Q: An arginine stands among leucines, valines and isoleucines on a helical face of the target, a tryptophan 2,3-dioxygenase-like protein from Ditrysia, possibly just one domain of it.

The target sequence is: MPCLEEIYVSQNVLGRNSSRYASAESMGQDGSHLGNEAGMLYGEYLMLDKLLNAQRMLSAESSRPVHDEHLFIVTHQAYELWFKQILFEIDSVRSLLDVDGLDEGHTMEIVKRLNRVVLILKGSSLKNRAV

The starting minibinder, 65 residues long, is: NFEFIKMLLSALRSLVNSSPGGDSEEKREYRSRFDEMIEDDDPGDISNDELLEIAMLAVLIKALQ

In silico complex, binder last:
């Protein structure tokens, strides 16, 4: 599955530090802070308790549990999150196009966000499912 | 604004023209629609909805490369 390497990276392997703070409210200061020291822990910032408990196996609620259902759920939840990010980027491009006096800065930012969508599509395998 | 719209269209055209290999049927459909929209639209006449569709087609074409 294309998501296993991303899960592996997010768990521990690339030096994820759960204690080094992340805060959504502090991200706007200059982008150099992942968070501040009085702010949130990594799991609190990402709401991991909600995210990691959002897998509901209908087969486990029935008389015929299906082990592979969990993989199906996790795989599709990952696709939905990447798709949501793509829509977020595209909506922001629409907003940039709607400004009065489109300038070079807006144009460069539009291209940057479109390139990011390309990278997401290639990295998430969404191009193979439903473009 | 015409100057920057032309720059954006040029960047989008460049994005899809770097295709290195063979095309799937899906990719060819997106290219055909992209080419049609580019030929039919003038930077002075193009709407923001048309620009967005052209941008989306370019993204889909590039992602399928």
């Amino acid at each position: 599955m294309p998501c296993l390497e991303e899960i592996y990276v997010s768990q521990n392997v690339l030096g994820r530090n759960s204690s080094r703070y992340a805060s959504a409210e502090s991200m706007g200061q200059d982008g150099s802070h992942l968070g501040n020291e009085a702010g949130m822990l990594y799991g609190e910032y990402l709401m991991l308790d909600k995210l990691l408990n959002a897998q509901r196996m209908l087969s486990a609620e029935s008389s015929r549990p299906v082990h592979d259902e969990h993989l199906f759920i996790v795989t599709h939840q990952a696709y939905e999150l990447w798709f949501k990010q793509i829509l977020f980027e595209i909506d922001s491009v629409r907003s940039l196009l709607d400004v009065d006096g489109l300038d070079e800065g807006h144009t460069m930012e539009i291209v940057k966000r479109l390139n990011r969508v390309v990278l997401i599509l290639k990295g998430s395998s969404l191009k193979n499912r439903a473009v | 604004n015409f100057e920057f719209i032309k720059m954006l269209l040029s960047a989008l055209r460049s994005l899809v023209n770097s295709s290195p290999g063979g095309d799937s049927e899906e990719k060819r459909e997106y290219r055909s629609r992209f080419d049609e929209m580019i030929e039919d639209d003038d930077p002075g006449d193009i709407s923001n909805d048309e620009l967005l569709e052209i941008a989306m087609l370019a993204v889909l074409i590039k992602a399928l490369q």

How do they meet?

A: Binder helix 3 lies across that arginine, the target's Arg94, and the nonpolar surface beside it, while helix 1 meets the target from Gly101 to Thr107. All structures and binding effects here are inferred by computation rather than measured. Each design mutates the best so far, called the parent.

Q: What do L8Q and L60M do to the binder?

A: The design ranks far lower than the parent. Binder Leu8, in helix 1, rests on target Thr107, while Leu60, in helix 3, only grazes target Leu121. The mutant has no reliable pose. A polar amide may suit position 8 poorly, but the mutations are not separated.

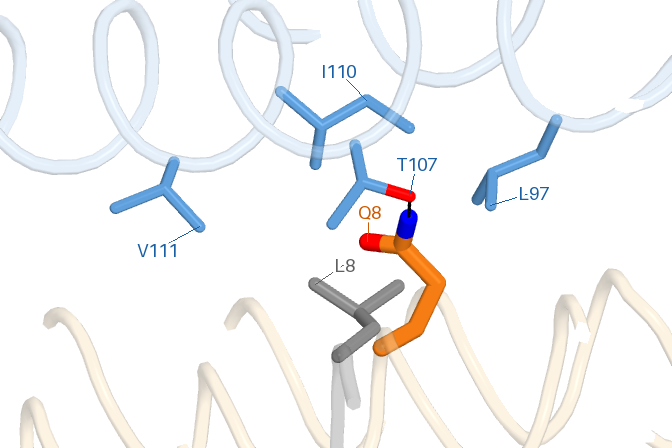
L8Q, with the old side chain in gray, the new in orange, and target Leu97, Thr107, Ile110 and Val111 in blue. These views use one predicted model apiece and draw its polar contacts as dashes; the text counts only contacts that most of the models share.

Q: And Y30L with L60I?

A: It ranks about level, so the parent stays. Binder position 30, in helix 2, has no steady target contact as either residue. Ile60 gives up a faint touch on target Leu121, which apparently matters little.

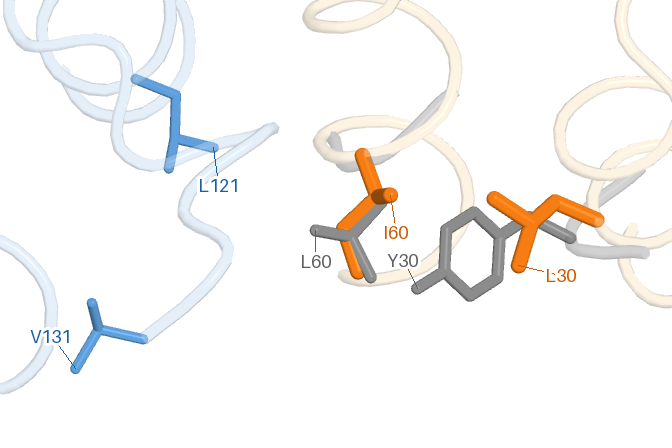
L60I and Y30L, with target Leu121 and Val131.

Q: How about N1Y and L60Y?

A: This pair underperforms in silico. In the parent, the binder's loop residue Asn1 lies against target Gly101, and its Leu60 hardly reaches the target. With bulky phenol rings at both positions, the binder cannot be placed confidently, and which ring is responsible is unclear.

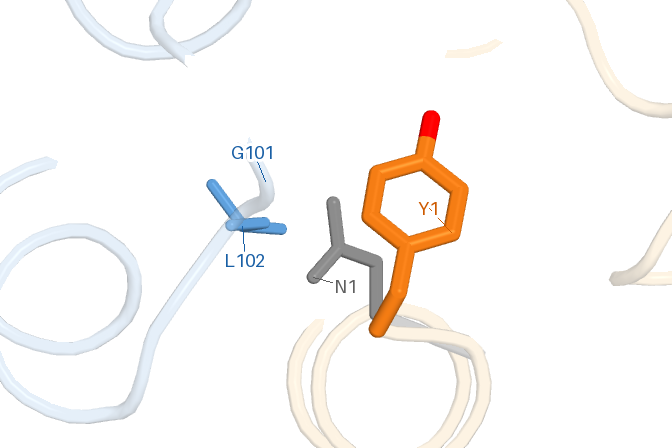
N1Y, with target Gly101 and Leu102.

Q: What comes of E3K and L52F?

A: The design is predicted to bind better and becomes the parent. In helix 3, Phe52 keeps the leucine's contacts with target Arg94 and Leu97 and also reaches Ile90, plausibly because a ring covers more nonpolar surface. Binder Asp49 gains a salt bridge to Arg94, although Asn1 leaves target Gly101 and binder Asn48 loses its packing on Leu97 and hydrogen bond to target Asp98. Position 3 has no steady contact either way, so L52F is the likelier cause, though it is not isolated.

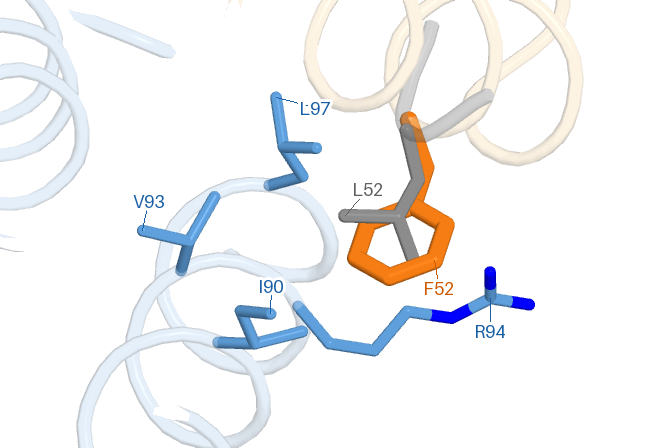
L52F, with target Ile90, Val93, Arg94 and Leu97.

Q: What about L8E alone?

A: It ranks far lower. The parent's Leu8 sits against target Thr107, and the glutamate version has no trustworthy pose. A carboxylate is costly to strip of water, so it probably fits badly in these largely nonpolar surroundings.

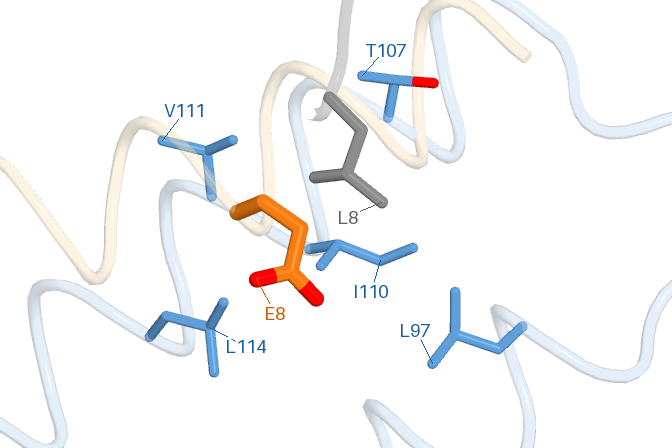
L8E laid onto the parent's pose, with target Leu97, Thr107, Ile110, Val111 and Leu114.

Q: And L8F with M56F?

A: That design underperforms by a wide margin in silico. Binder Leu8 on target Thr107 and binder Met56 on target Ile90 both become rigid rings, and no dependable pose emerges. Position 8 may need leucine's shape as well as its greasiness, though Phe56 could also be at fault.

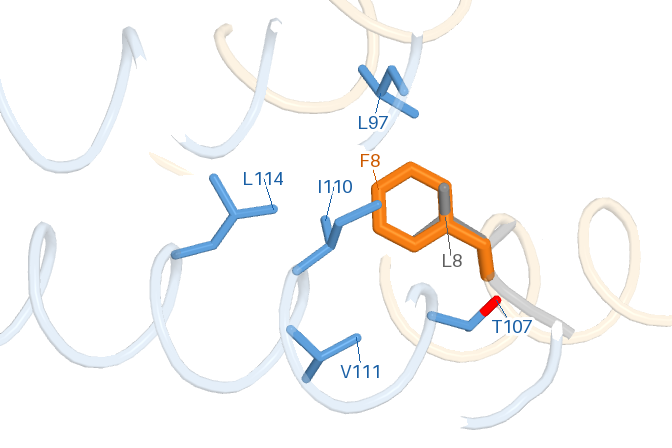
L8F laid onto the parent's pose, with target Leu97, Thr107, Ile110, Val111 and Leu114.

Q: How do V59I and K62W fare in helix 3?

A: They rank lower. Ile59 keeps the valine's contacts with target Leu114 and Val117 but loses Val118. Trp62 spreads over target Val118, Leu121, Lys122 and Lys127, removing a positive charge near Lys122 but losing the backbone hydrogen bond to it. Binder Ala11, Leu15 and Asn48 gain packing while Met7, Leu8 and Ala55 lose some, suggesting that the added bulk shifts the binder.

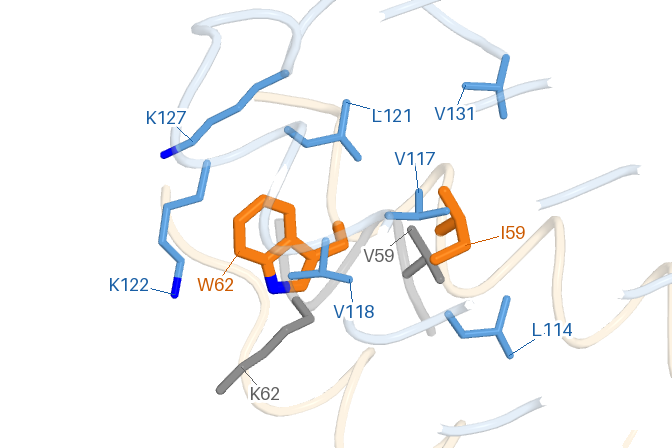
V59I and K62W, with target Leu114, Val117, Val118, Leu121, Lys122 and Lys127.

Q: What does F4H do?

A: Predicted binding is far worse. Phe4, in binder helix 1, lies against target Leu102, Asp103 and Glu104, whereas the histidine design finds no convincing pose. The more polar ring may be a poor partner for Leu102.

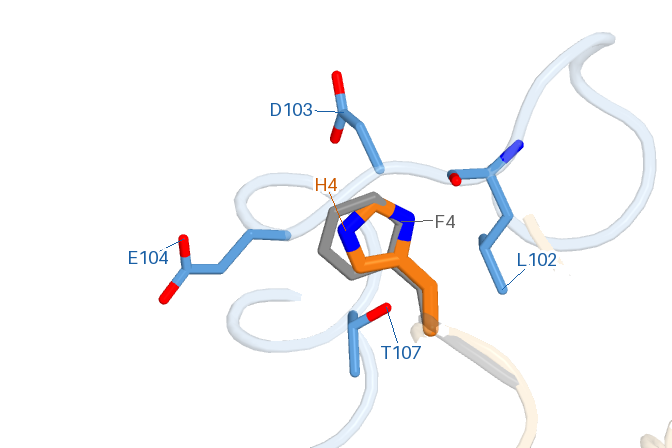
F4H laid onto the parent's pose, with target Leu102, Asp103, Glu104 and Thr107.

Q: And L12H with Q65R?

A: The pair ranks far below the parent. Binder Leu12, in helix 1, only brushes target Leu114, as the terminal Gln65 does target Lys122 and Lys127. The mutant lacks a reliable pose, which such faint contacts do not explain. Disturbed helix packing or repulsion from those lysines is possible.

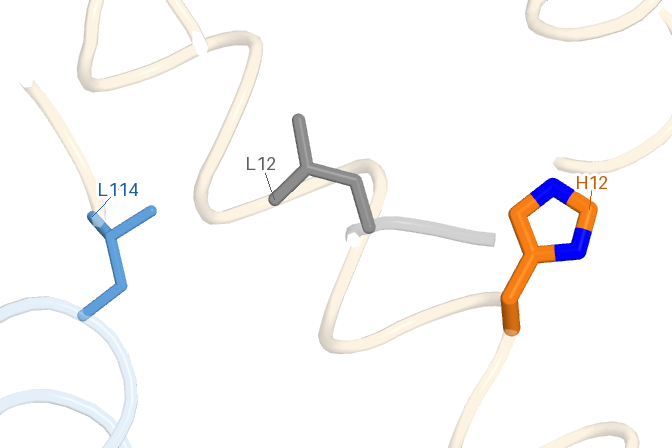
L12H laid onto the parent's pose, with target Leu114.

Q: What happens with F4A?

A: It outperforms the parent in silico and is carried forward. Ala4 still touches target Leu102 and Asp103, drops Glu104, and gains a backbone hydrogen bond to target Thr107. Binder Lys3 now lies against Glu104 and forms a salt bridge with it, and binder Asn48 regains its hydrogen bond to target Asp98. A small nonpolar side chain seems to let helix 1 settle closer, without histidine's polarity.

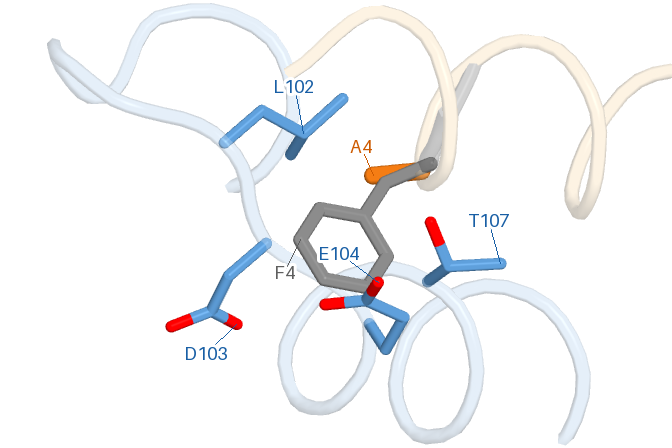
F4A, with the old binder laid onto the new pose beside target Leu102, Asp103, Glu104 and Thr107.

Q: What about A4K and K62R?

A: The design is predicted to bind far worse. Lys4 still meets target Leu102 and Asp103, but the hydrogen bond to Thr107 disappears. Binder Lys3 also leaves target Glu104, and binder Met7 leaves Thr107. Arg62 stays on target Val118, loses the backbone bond to target Lys122, and puts a like charge near it. A long, charged residue at position 4 may unseat helix 1, but either mutation could contribute.

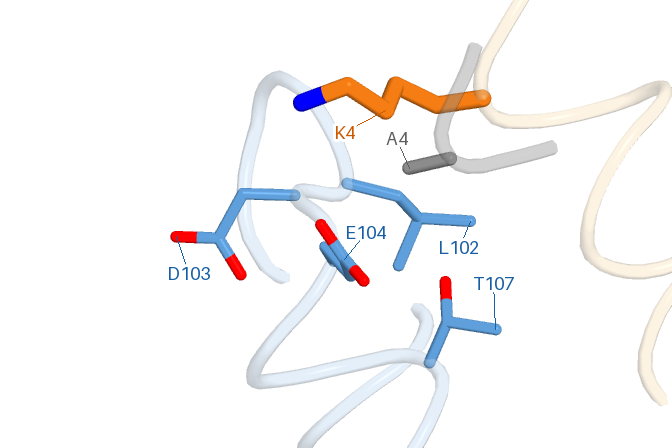
A4K, with target Leu102, Asp103, Glu104 and Thr107.

Q: And D49Q with L60I?

A: The ranking hardly moves, and the parent is kept. Gln49 trades the salt bridge with target Arg94 for a glancing touch. Binder Leu60 lies on target Leu4 and Tyr8 in this parent, while Ile60 keeps only Leu4. Hydrogen bonds to target Asp98 and Lys127 also go. These polar links look dispensable, perhaps because water can replace them.

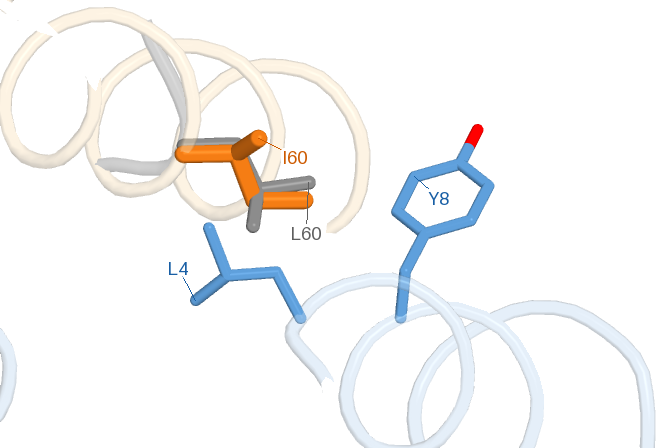
L60I, with target Leu4 and Tyr8.

Q: How do L51F and A55F compare?

A: They underperform heavily in silico. In the parent's helix 3, Leu51 meets target Leu97 and Ala55 meets target Leu114. The mutant cannot be positioned with confidence. The helices probably sit too close for one or both rings.

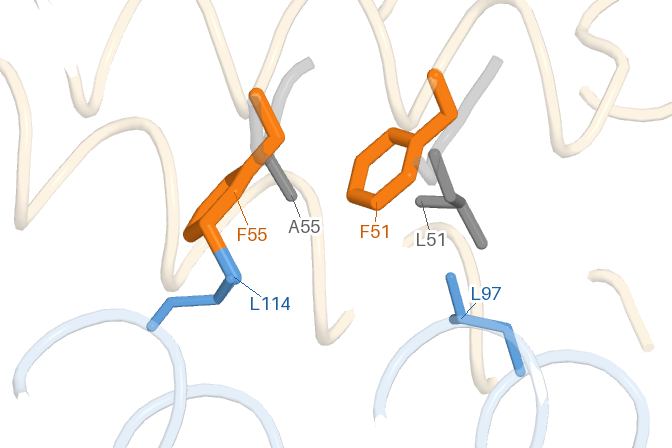
A55F and L51F, with target Leu97 and Leu114.

Q: What about L15M and K62A?

A: This design ranks higher and becomes the parent. In helix 1, Leu15 only skims target Asn115, whereas flexible Met15 reaches target Leu114. Ala62 keeps the lysine's contact with target Val118 and backbone bond to target Lys122, without bringing a positive charge near the latter. Either new packing or reduced repulsion could explain the gain.

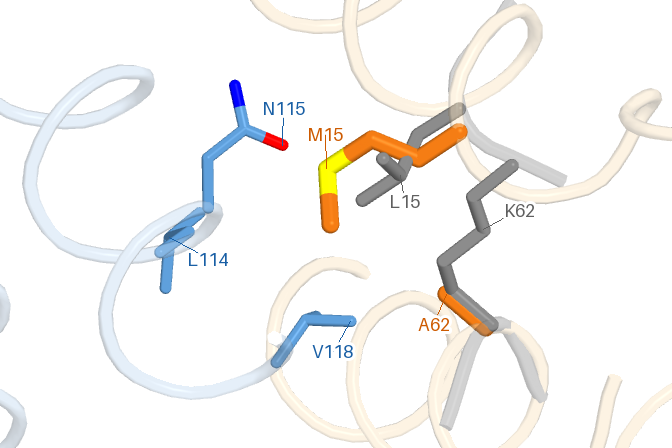
K62A and L15M, with target Leu114, Asn115 and Val118.

Q: And R13Q with S14K?

A: Predicted binding is about the same, so neither is kept. These helix 1 positions have no steady target contact before or after. Elsewhere, binder Met15 leaves target Leu114, binder Phe52 leaves target Gln11, and binder Glu26 is no longer near the like-charged target Glu5.

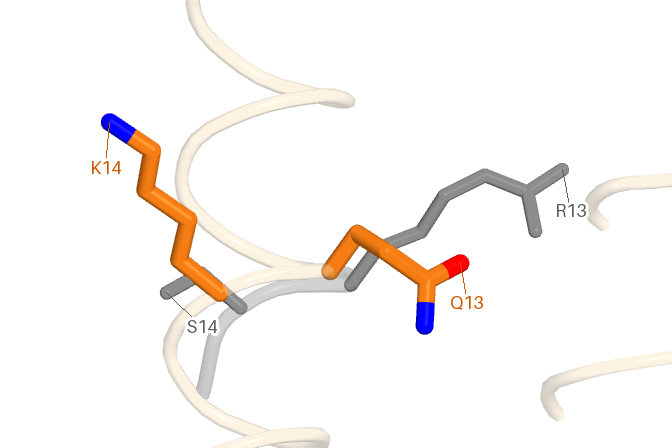
R13Q and S14K, with no target residue close enough to draw.

Q: What does S18A change?

A: It roughly ties with the parent, which stays. Neither serine nor alanine engages the target from this binder loop. The Met15 and Phe52 contacts just described lapse again, as does the close approach of binder Glu26.

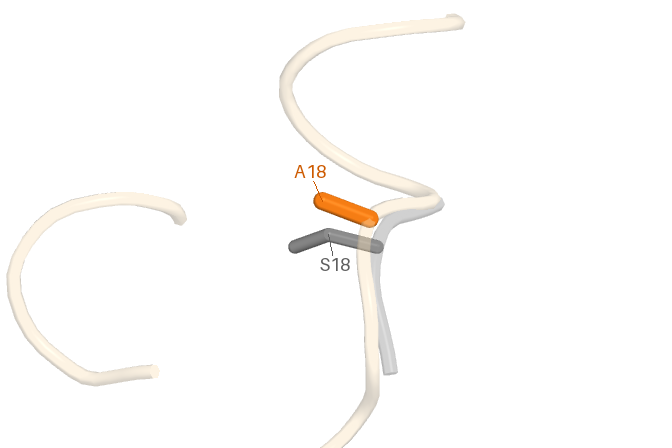
S18A, with no target residue near enough to show.

Q: And S19A?

A: It ranks about the same and is not adopted. This loop position also stays off the target, with or without its hydroxyl. Binder Met15 again loses target Leu114 at no evident cost, suggesting that contact is marginal.

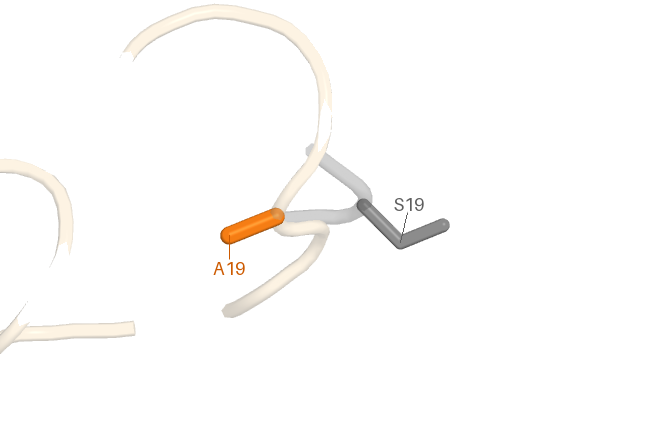
S19A, with no target residue within drawing range.

Q: How about D42N and L64T?

A: The design performs on a par in silico, leaving the parent in place. Binder loop position 42 has no steady contact either way. In helix 3, the smaller, polar Thr64 loses leucine's contact with target Leu4. Binder Glu53 loses its hydrogen bond to target Tyr8, binder Leu60 leaves that ring, and Met15 leaves target Leu114. This edge seems to contribute little.

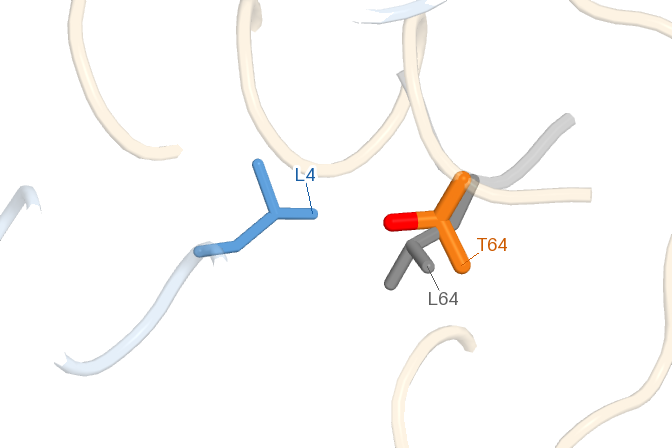
L64T, with target Leu4.

Q: Which design is best overall?

A: The one carrying E3K, F4A, L15M, L52F and K62A. It ranks far higher than the start, and its predicted interface is confident.

Its sequence is: NFKAIKMLLSALRSMVNSSPGGDSEEKREYRSRFDEMIEDDDPGDISNDELFEIAMLAVLIAALQ

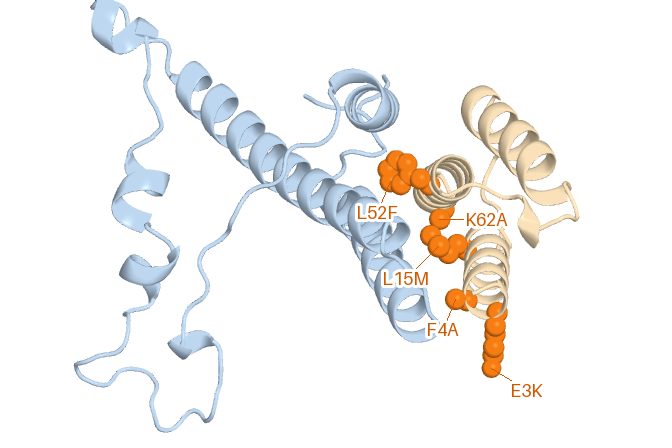
The whole final complex, with the target pale blue, the binder pale orange, and side chains that differ from the start as orange spheres.

Q: What does this target want from a binder?

A: The predictions favor a closely fitted nonpolar face on helix 3. Aromatic Phe52 covers target Ile90, Arg94 and Leu97, flanked by binder Leu51 and Met56. Compact Ala55, Val59 and Ala62 follow the target's surface from Leu114 to Val118.

On helix 1, they favor small, nonpolar Ala4 beside target Leu102, the only gain traced to a single mutation, with binder Lys3 near target Glu104. They also favor keeping binder Leu8, although it is not among the final steady contacts, and possibly Leu12.

They disfavor polar or charged side chains at binder positions 4 and 8. Extra bulk at 51 and 55, or at 59 and 62, also ranks lower, though only paired mutations show this. Changes away from the target, at the edge near its Leu4, or to the Arg94 salt bridge make little predicted difference.